# An antibody Fv against a DUF1653 domain-containing protein

The binder covered a surface made of strands, a short helix and loops on a DUF1653 domain-containing protein from Pseudomonadaceae. There, nonpolar side chains lay close to positively charged ones. All structures and outcomes described here were predicted by computation, and none came from an experiment.

Target sequence: MTTLTELAQHIAQLYPLRDKRVGKRYRVVGELAGMTELEELSGEPRYIRTLALRDRQHWDFMQPMS

Starting Fv: VH: EVQLVQSGAEVKKPGESLKISCKGSGYSSTFYWIGWVRQMPGKGLEWMGDIFMYLVVAYYSEKFKVQVTISADKSISTAYLQWSSLKASDTAMYYCARISQKRHSALAYWGQGTLVTVSS VL: DIVMTQTPLSLSVTPGQPASISCRSSQSLVDDDGDNYLHWYLQKPGQSPQLLIYEASNRFEGVPDRFSGSGSGTDFTLKISRVEAEDVGVYYCMQTFTDPITFGQGTKVEIK

This is the structural model for those sequences.
């Protein structure tokens, strides 16, 4: 039986990018010509300017922590 | 463990090109940023720019964006900092650091530094 | 650019005595959630910088509890409750609230 913490970590590994303003998680599908394609956990696509990922107050990224 | 290992010290002449490296290990993905920090002799720390390893997209501070190129080879988890034509004023210690997005982009892990000496 | 100003720039401390370093930013570093984008580093002689405190007050793993951070907005303080010989070096504050990332000038801590 997976704990809620373990499930949340697994989801974050698969969809490591979180929009802090709406609470949705995304994975990065690809980038072309300054535009980045994201895919929501639901499967819906989203397109953003690649430089928008620099907004640290908007986006959380999962990463290994010590 | 997370480790960043930089290439060795360099002694160069003005006008020469140079590419130094920062190889990461101890993690299973490229979903992280590697930043470059300059420290001139006897001076403080200056952020030069960084690169998102997953997309291989670099971002530069305005001060450095025409002076250096930041690049990466994500297949070997390696970021690079390069000059096409070195100047004596490029003499400095150069660090790479891994940005911790979960901790509001704190620089949690640092390479050992690469000393670049450009004789005038 | 956000200017980070540290005081003092140099500090001589008797071993076992406390030390306090101030960092002031030219703009607020706190977001709508109350999180401060202010971090502290120590660079020991001949070594790379190491993270001590992140988000103003959180000790990074492995950092002794004699190090503590406080403050919010524009005024931040790093305290060392009892300075040890291994604490000598240059301390930097750094903000990540907005690009470009900027550091304070550094505070050199020495044992007298």

Binder residues are marked HC (heavy chain) or LC (light chain), and unmarked residues belong to the target. Numbering runs sequentially along each chain and follows no antibody scheme. Each candidate was made from, and compared with, the best design so far, called the reference.

## 1. HC p.Gln101Arg

HC Gln101, in CDR-H3, lay against the target's Phe61 and Gln63. Arginine was expected to make little difference, and the reference stood. It kept Phe61, exchanged Gln63 for Arg56 and hydrogen-bonded to the Trp59 backbone, so gains and losses may have balanced.

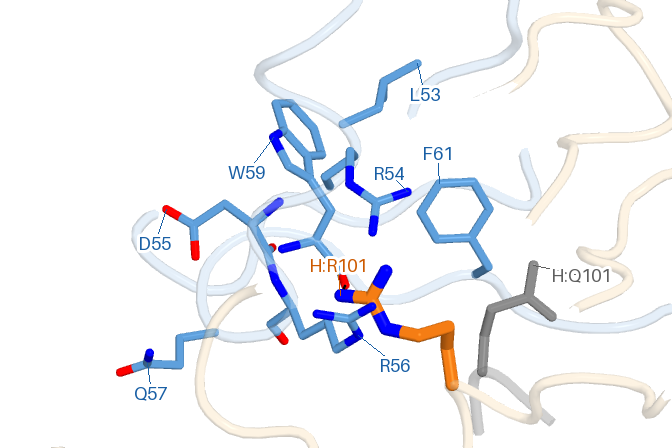
HC p.Gln101Arg near Arg56, Trp59 and Phe61, with the old side chain gray, the new one orange and target residues blue. Only one of the repeated predictions is pictured each time, with dashes for its possible hydrogen bonds; some don't hold up in repeat predictions, and the text doesn't count them.

## 2. HC p.Ser100Asp

HC Ser100, also in CDR-H3, only grazed Gln63. The change to aspartate was predicted to be neutral and was not kept. It formed a hydrogen bond to Gln63, which perhaps only repaid the cost of stripping water from a carboxylate.

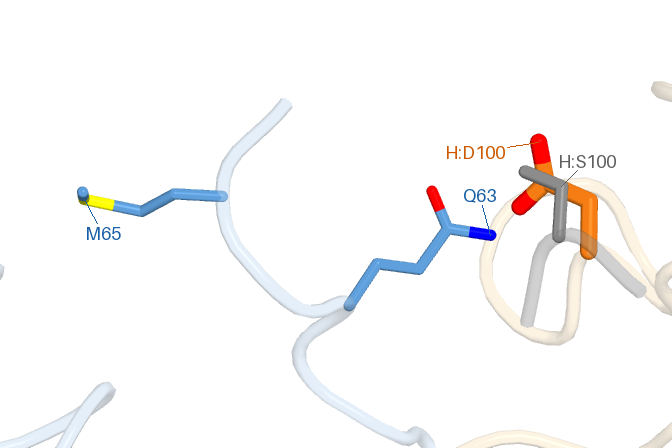
HC p.Ser100Asp beside Gln63 and Met65.

## 3. HC p.Arg98Thr and HC p.Gln101Arg

In CDR-H3, HC Arg98 brushed Gln63, while HC Gln101 rested on Phe61 and Gln63. Together the changes were expected to help, and this candidate became the reference. HC Thr98 had no lasting target contact, whereas HC Arg101 met Arg56 and Phe61 and hydrogen-bonded to the Leu53 backbone. Since HC Arg101 alone had been neutral, the threonine apparently mattered, perhaps by reshaping the loop or offsetting the added positive charge.

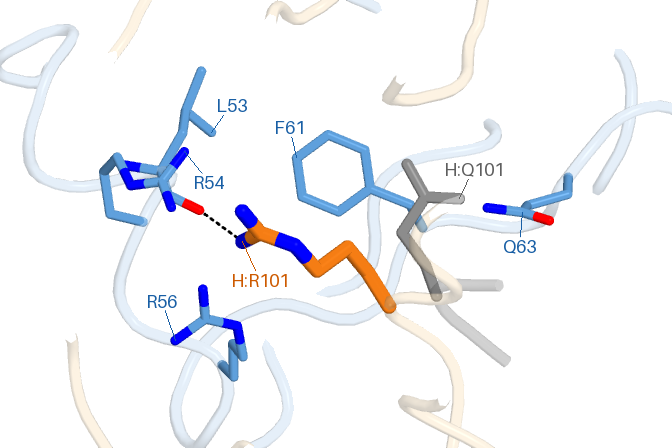
HC p.Gln101Arg among Leu53, Arg56, Phe61 and Gln63.

## 4. HC p.Ser28Lys and HC p.Phe52Leu

HC Ser28 in CDR-H1 skimmed Pro64 and Met65, and HC Phe52 in CDR-H2 pressed against Phe61. This pair was expected to hurt badly and was dropped. No reliable binding pose emerged. Lost aromatic packing or extra positive charge near a basic surface could have been responsible.

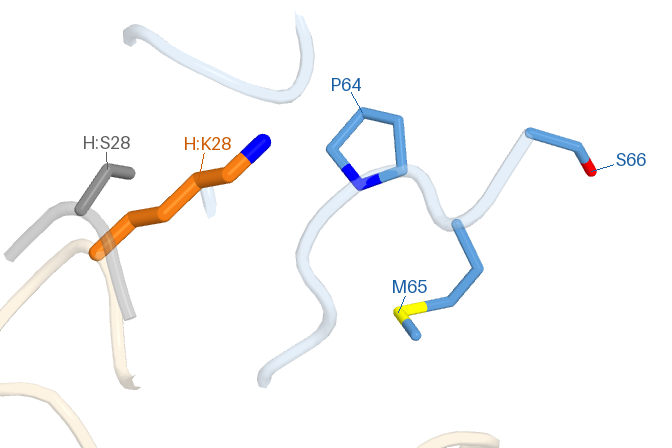
HC p.Ser28Lys near Pro64, Met65 and Ser66.

## 5. HC p.Ser28Gln and HC p.Leu55Ile

HC Ser28 lightly touched Pro64 and Met65, while HC Leu55 in CDR-H2 covered the strand residues Val28 and Glu31. The changes were expected to hurt, leaving the reference in place. HC Gln28 reached Met65 and HC Ile55 kept both partners, but HC Phe31 lost Val28, and HC Arg101 lost Phe61 and its Leu53 bond. Either change may have shifted the wider fit.

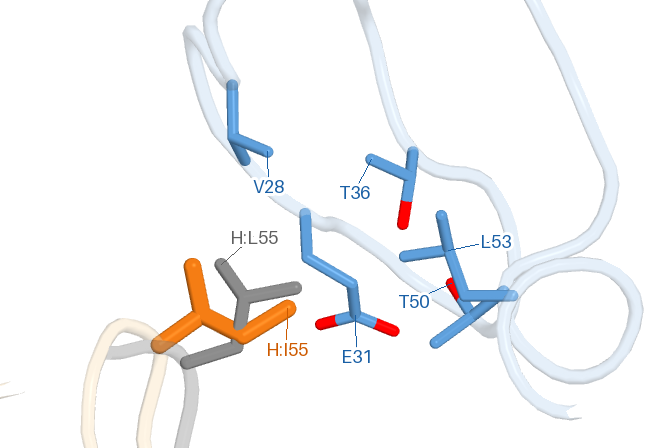
HC p.Leu55Ile with Val28, Glu31 and Thr50.

## 6. LC p.Asp99Arg

LC Asp99 in CDR-L3 formed salt bridges with Arg54 and Arg56. Reversing its charge was expected to hurt severely, so the aspartate stayed. The candidate could not be placed on the target with confidence, most likely because attraction to the arginines had become repulsion.

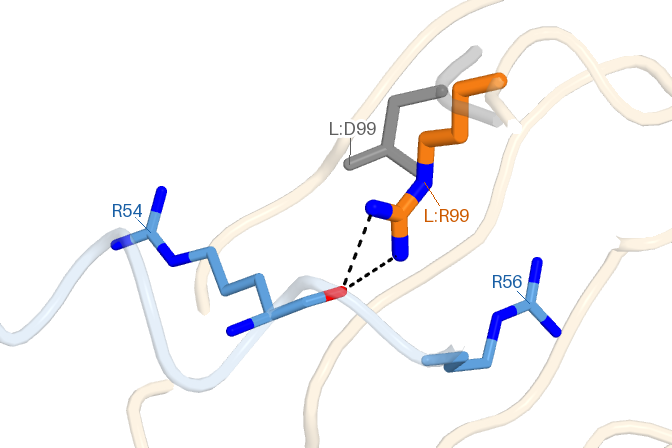
LC p.Asp99Arg beside Arg54 and Arg56.

## 7. HC p.Tyr59Phe

HC Tyr59 in CDR-H2 leaned on Arg54 of the target's helix. Removing its hydroxyl was expected to help, and the change entered the reference. HC Phe59 contacted Leu51 as well as Arg54, and the LC Thr96 backbone gained a hydrogen bond to Arg56, although HC Arg101 lost its bond to Leu53. A less polar ring may have better suited the leucine and the aliphatic stem of Arg54.

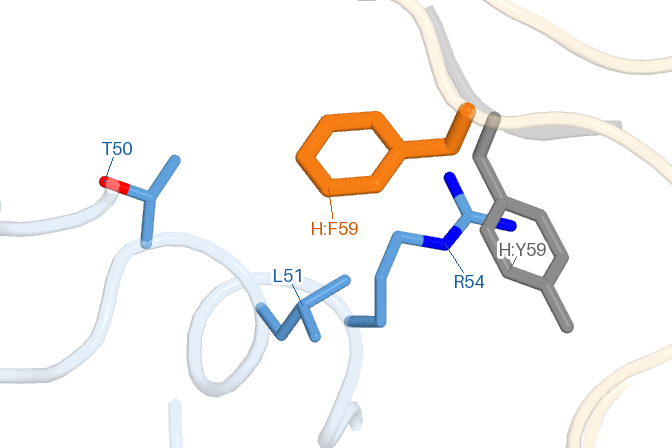
HC p.Tyr59Phe with Thr50, Leu51 and Arg54.

## 8. HC p.Gly26Glu and HC p.Tyr27Thr

In CDR-H1, the HC Gly26 backbone hydrogen-bonded to Ser66, while HC Tyr27 bonded to Gln63 and lay over Gln63 and Pro64. Replacing both was expected to hurt, and neither change was kept. The new residues made no stable target contact, and HC Ser28 and HC Tyr32 lost interactions with Met65 and Pro64. The loop had probably loosened its hold on the target's tail.

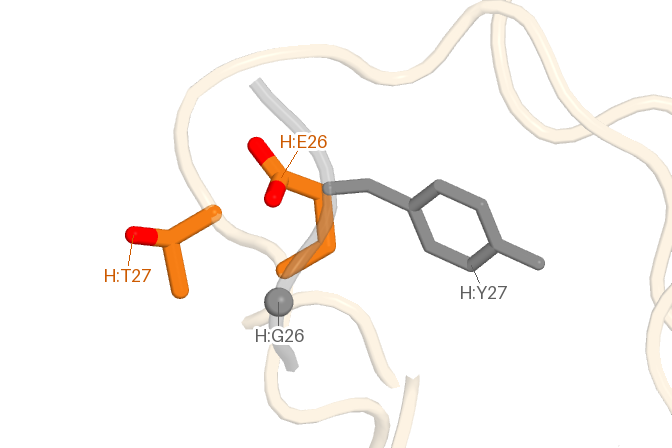
HC p.Tyr27Thr and HC p.Gly26Glu, with the old binder laid onto the new pose and no target residue near enough to draw.

## 9. HC p.Phe59Tyr and LC p.Ile101Leu

HC Phe59 sat against Leu51 and Arg54, and LC Ile101 in CDR-L3 against Arg56. The combination was expected to hurt and was set aside. HC Tyr59 kept the ring contacts and bonded to the Thr50 backbone, while LC Leu101 scarcely reached Arg56. The result agreed with the earlier preference for phenylalanine, though the leucine could also have contributed.

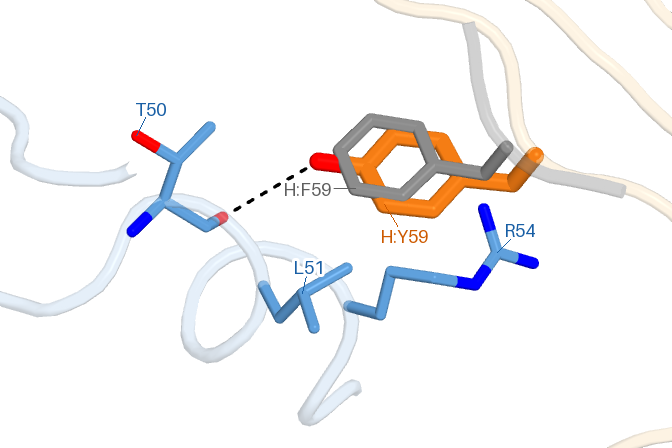
HC p.Phe59Tyr near Thr50, Leu51 and Arg54.

## 10. LC p.Asp31Trp and LC p.Asp99Ile

LC Asp31 in CDR-L1 touched Gln57, and LC Asp99 paired with Arg54 and Arg56. These nonpolar replacements were expected to hurt greatly, and the reference was retained. No dependable pose was found. Loss of the salt bridges was a plausible cause, but the bulky tryptophan was not tested separately.

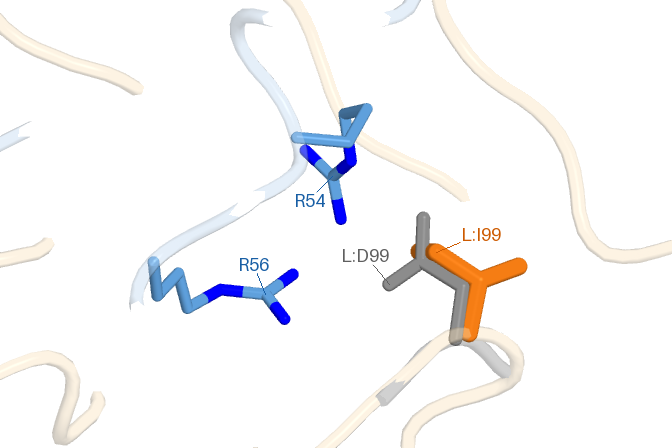
LC p.Asp99Ile near Arg54 and Arg56, with the candidate laid onto the earlier design's pose.

## 11. HC p.Lys102Asn and LC p.Asp99Trp

HC Lys102 in CDR-H3 had no consistent partner, whereas LC Asp99 bridged Arg54 and Arg56. Expected to hurt heavily, the changes were discarded. The binding mode was again uncertain. Basic, aliphatic and aromatic replacements of LC Asp99 had now all accompanied this result, suggesting a need for its negative charge.

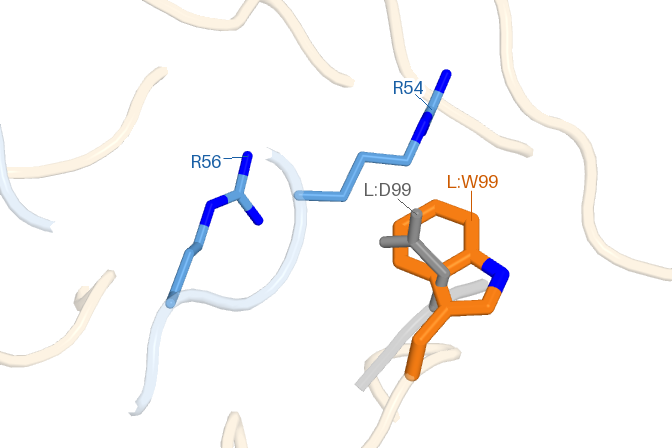
LC p.Asp99Trp with Arg54 and Arg56.

## 12. LC p.Thr96Ser and LC p.Ile101Leu

Both CDR-L3 residues engaged Arg56, LC Thr96 through a backbone hydrogen bond and LC Ile101 through packing. The pair was expected to help and was carried forward. LC Ser96 only skirted Arg56, while LC Leu101 lay against it. Elsewhere, HC Ser28 met Met65, HC Val57 met Thr50, and HC Arg101 regained its Leu53 bond. The local contacts did not explain the gain, which may have come from a resettling of the whole Fv.

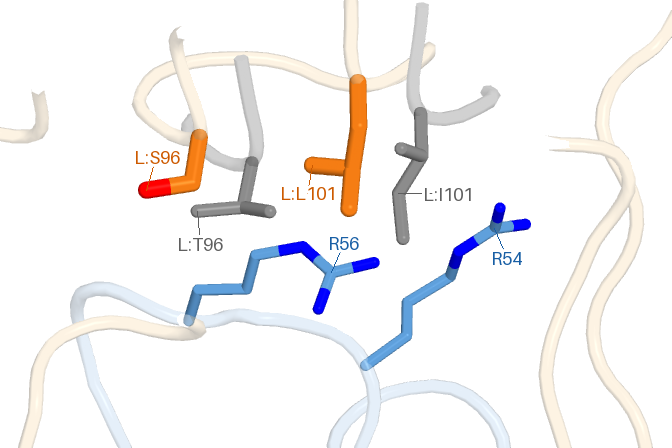
LC p.Ile101Leu and LC p.Thr96Ser beside Arg54 and Arg56.

## 13. HC p.Phe59Tyr and HC p.His104Ser

HC Phe59 covered Leu51 and Arg54, and HC His104 in CDR-H3 just reached Lys20. The changes were expected to hurt by a wide margin and were not adopted. The tyrosine kept both contacts, but HC Ser104 held none. HC Arg101 lost its bonds to the Leu53 and Trp59 backbones, and HC Arg103 its bond to Gln63. The histidine may have supported the loop's shape, although its effect was not isolated.

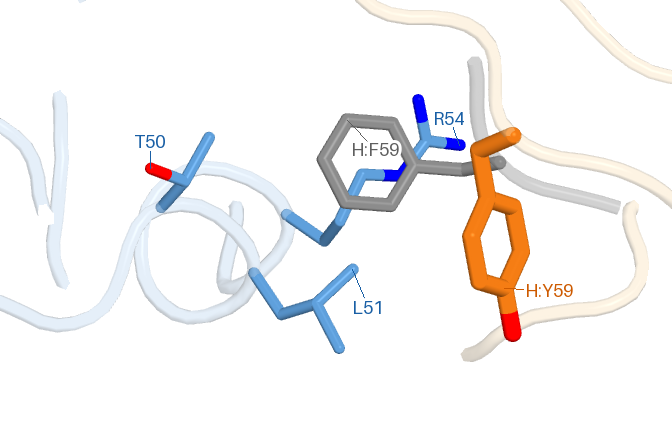
HC p.Phe59Tyr alongside Thr50, Leu51 and Arg54.

## 14. HC p.Ser105Gly

HC Ser105 in CDR-H3 rested against Arg56 and hydrogen-bonded to it. Removing its side chain was expected to help, giving a new reference. Glycine hardly touched Arg56, and LC Tyr37 lost a bond to Lys20. However, HC Trp47 in the framework now met Arg54, HC Phe59 met Thr50, and LC Asp31 met Gln57. Extra room or backbone freedom may have let these neighbors settle closer.

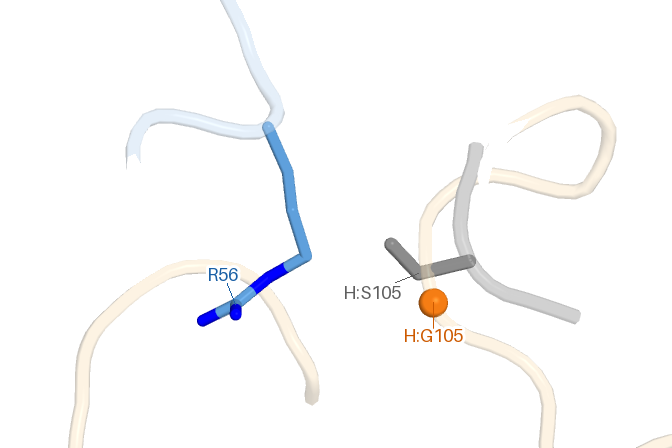
HC p.Ser105Gly next to Arg56.

## 15. HC p.Phe31Tyr and HC p.Gly105Trp

HC Phe31 in CDR-H1 occupied a nonpolar patch of Pro16, Val28 and Phe61, while HC Gly105 lay at the edge of Arg56. Enlarging both was expected to hurt substantially, so the reference held. HC Tyr31 contacted Pro16, Phe61 and Pro64 and bonded to the Val28 backbone, and HC Trp105 lay on Arg54 and Arg56. Salt bridges to Lys20 appeared, but CDR-H1 lost packing with Gln63 and hydrogen bonds to Met65. Added bulk at either site may have displaced the binder.

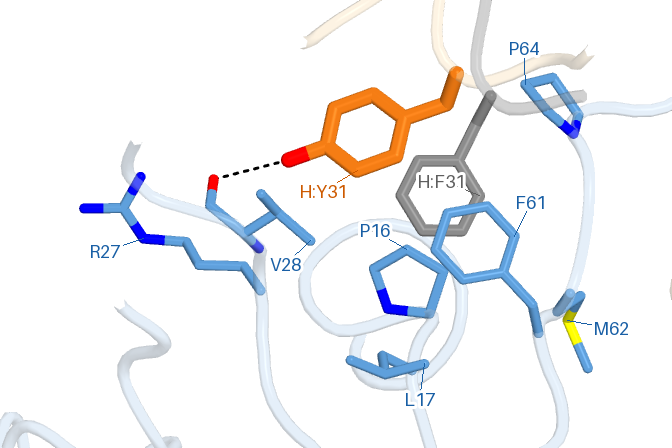
HC p.Phe31Tyr among Pro16, Val28, Phe61 and Pro64.

## 16. HC p.Phe31Leu

The HC Phe31 ring spanned Pro16, Val28 and Phe61. Leucine alone was expected to hurt sharply and was rejected. It retained only Pro16, and neighboring contacts with Pro64, Arg54 and Thr50 also lapsed. Being nonpolar was apparently not enough, as the patch seemed to need the reach and flat face of a ring.

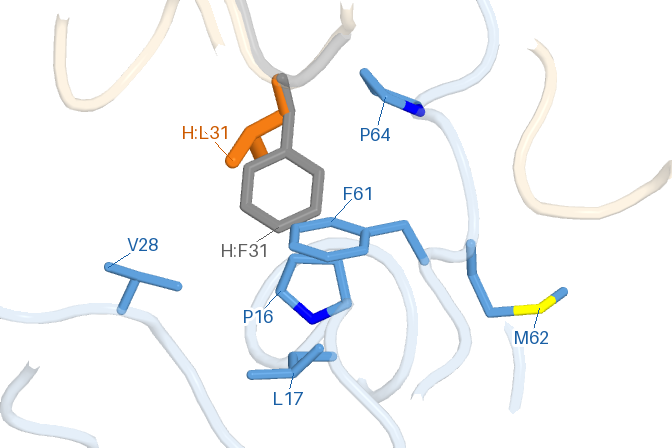
HC p.Phe31Leu with Pro16, Val28 and Phe61.

## 17. HC p.Ser28Tyr and LC p.Phe97Leu

HC Ser28 lay against Met65 and hydrogen-bonded to its backbone. LC Phe97 in CDR-L3 held Gln57 by packing and through its own backbone. These changes were expected to hurt a great deal, and the reference remained. No trustworthy pose was obtained, so crowding at the target's tail could not be distinguished from lost packing at Gln57.

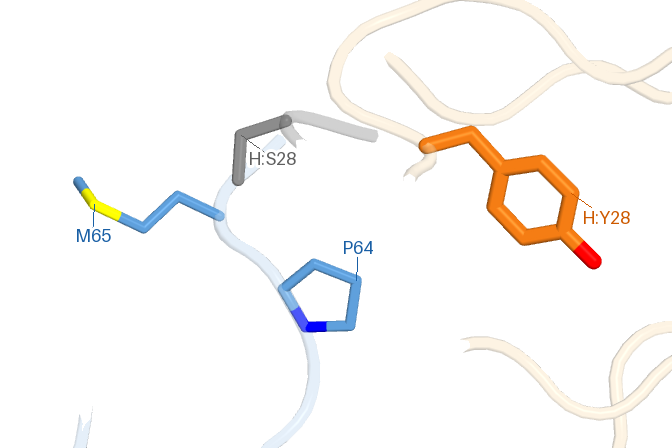
HC p.Ser28Tyr near Pro64 and Met65, with the candidate laid onto the earlier design's pose.

## The resulting design

Candidate 14 was the best overall and was predicted to be far better than the start. It carried HC p.Tyr59Phe, p.Arg98Thr, p.Gln101Arg and p.Ser105Gly, together with LC p.Thr96Ser and p.Ile101Leu.

Final Fv: VH: EVQLVQSGAEVKKPGESLKISCKGSGYSSTFYWIGWVRQMPGKGLEWMGDIFMYLVVAFYSEKFKVQVTISADKSISTAYLQWSSLKASDTAMYYCATISRKRHGALAYWGQGTLVTVSS VL: DIVMTQTPLSLSVTPGQPASISCRSSQSLVDDDGDNYLHWYLQKPGQSPQLLIYEASNRFEGVPDRFSGSGSGTDFTLKISRVEAEDVGVYYCMQSFTDPLTFGQGTKVEIK

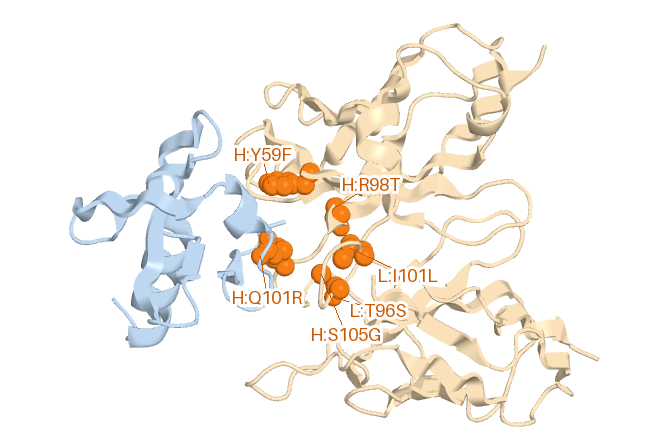
The whole final complex, with the target pale blue, the binder pale orange and side chains that differ from the start as orange spheres.

## What the target wanted from a binder

The predictions favored acidic partners for the target's arginines: LC Asp99 for Arg54 and Arg56, and HC Asp50, which was never varied, for Arg54. Aromatic side chains surrounded Arg54, with phenylalanine preferred to tyrosine at HC 59. Beside Arg56, glycine fared best at HC 105, and LC Ser96 and LC Leu101 were favored as a pair.

On the nonpolar patch, the predictions favored the ring of HC Phe31, accompanied by HC Phe52 on Phe61 and HC Leu55 on Val28. HC Arg101, favored in combination with HC Thr98, bonded to the backbones of Leu53, Asp55 and Trp59. HC Tyr27 and HC Ser28 held the target's tail, and LC Phe97 held Gln57.

The clearest things to avoid were a positive charge at LC 99 and loss of the ring at HC 31. Paired changes also argued, less directly, against nonpolar residues at LC 99, larger ones at HC 28 or HC 105, and replacing HC His104. A new local contact was no guarantee of improvement, particularly when established contacts were lost elsewhere.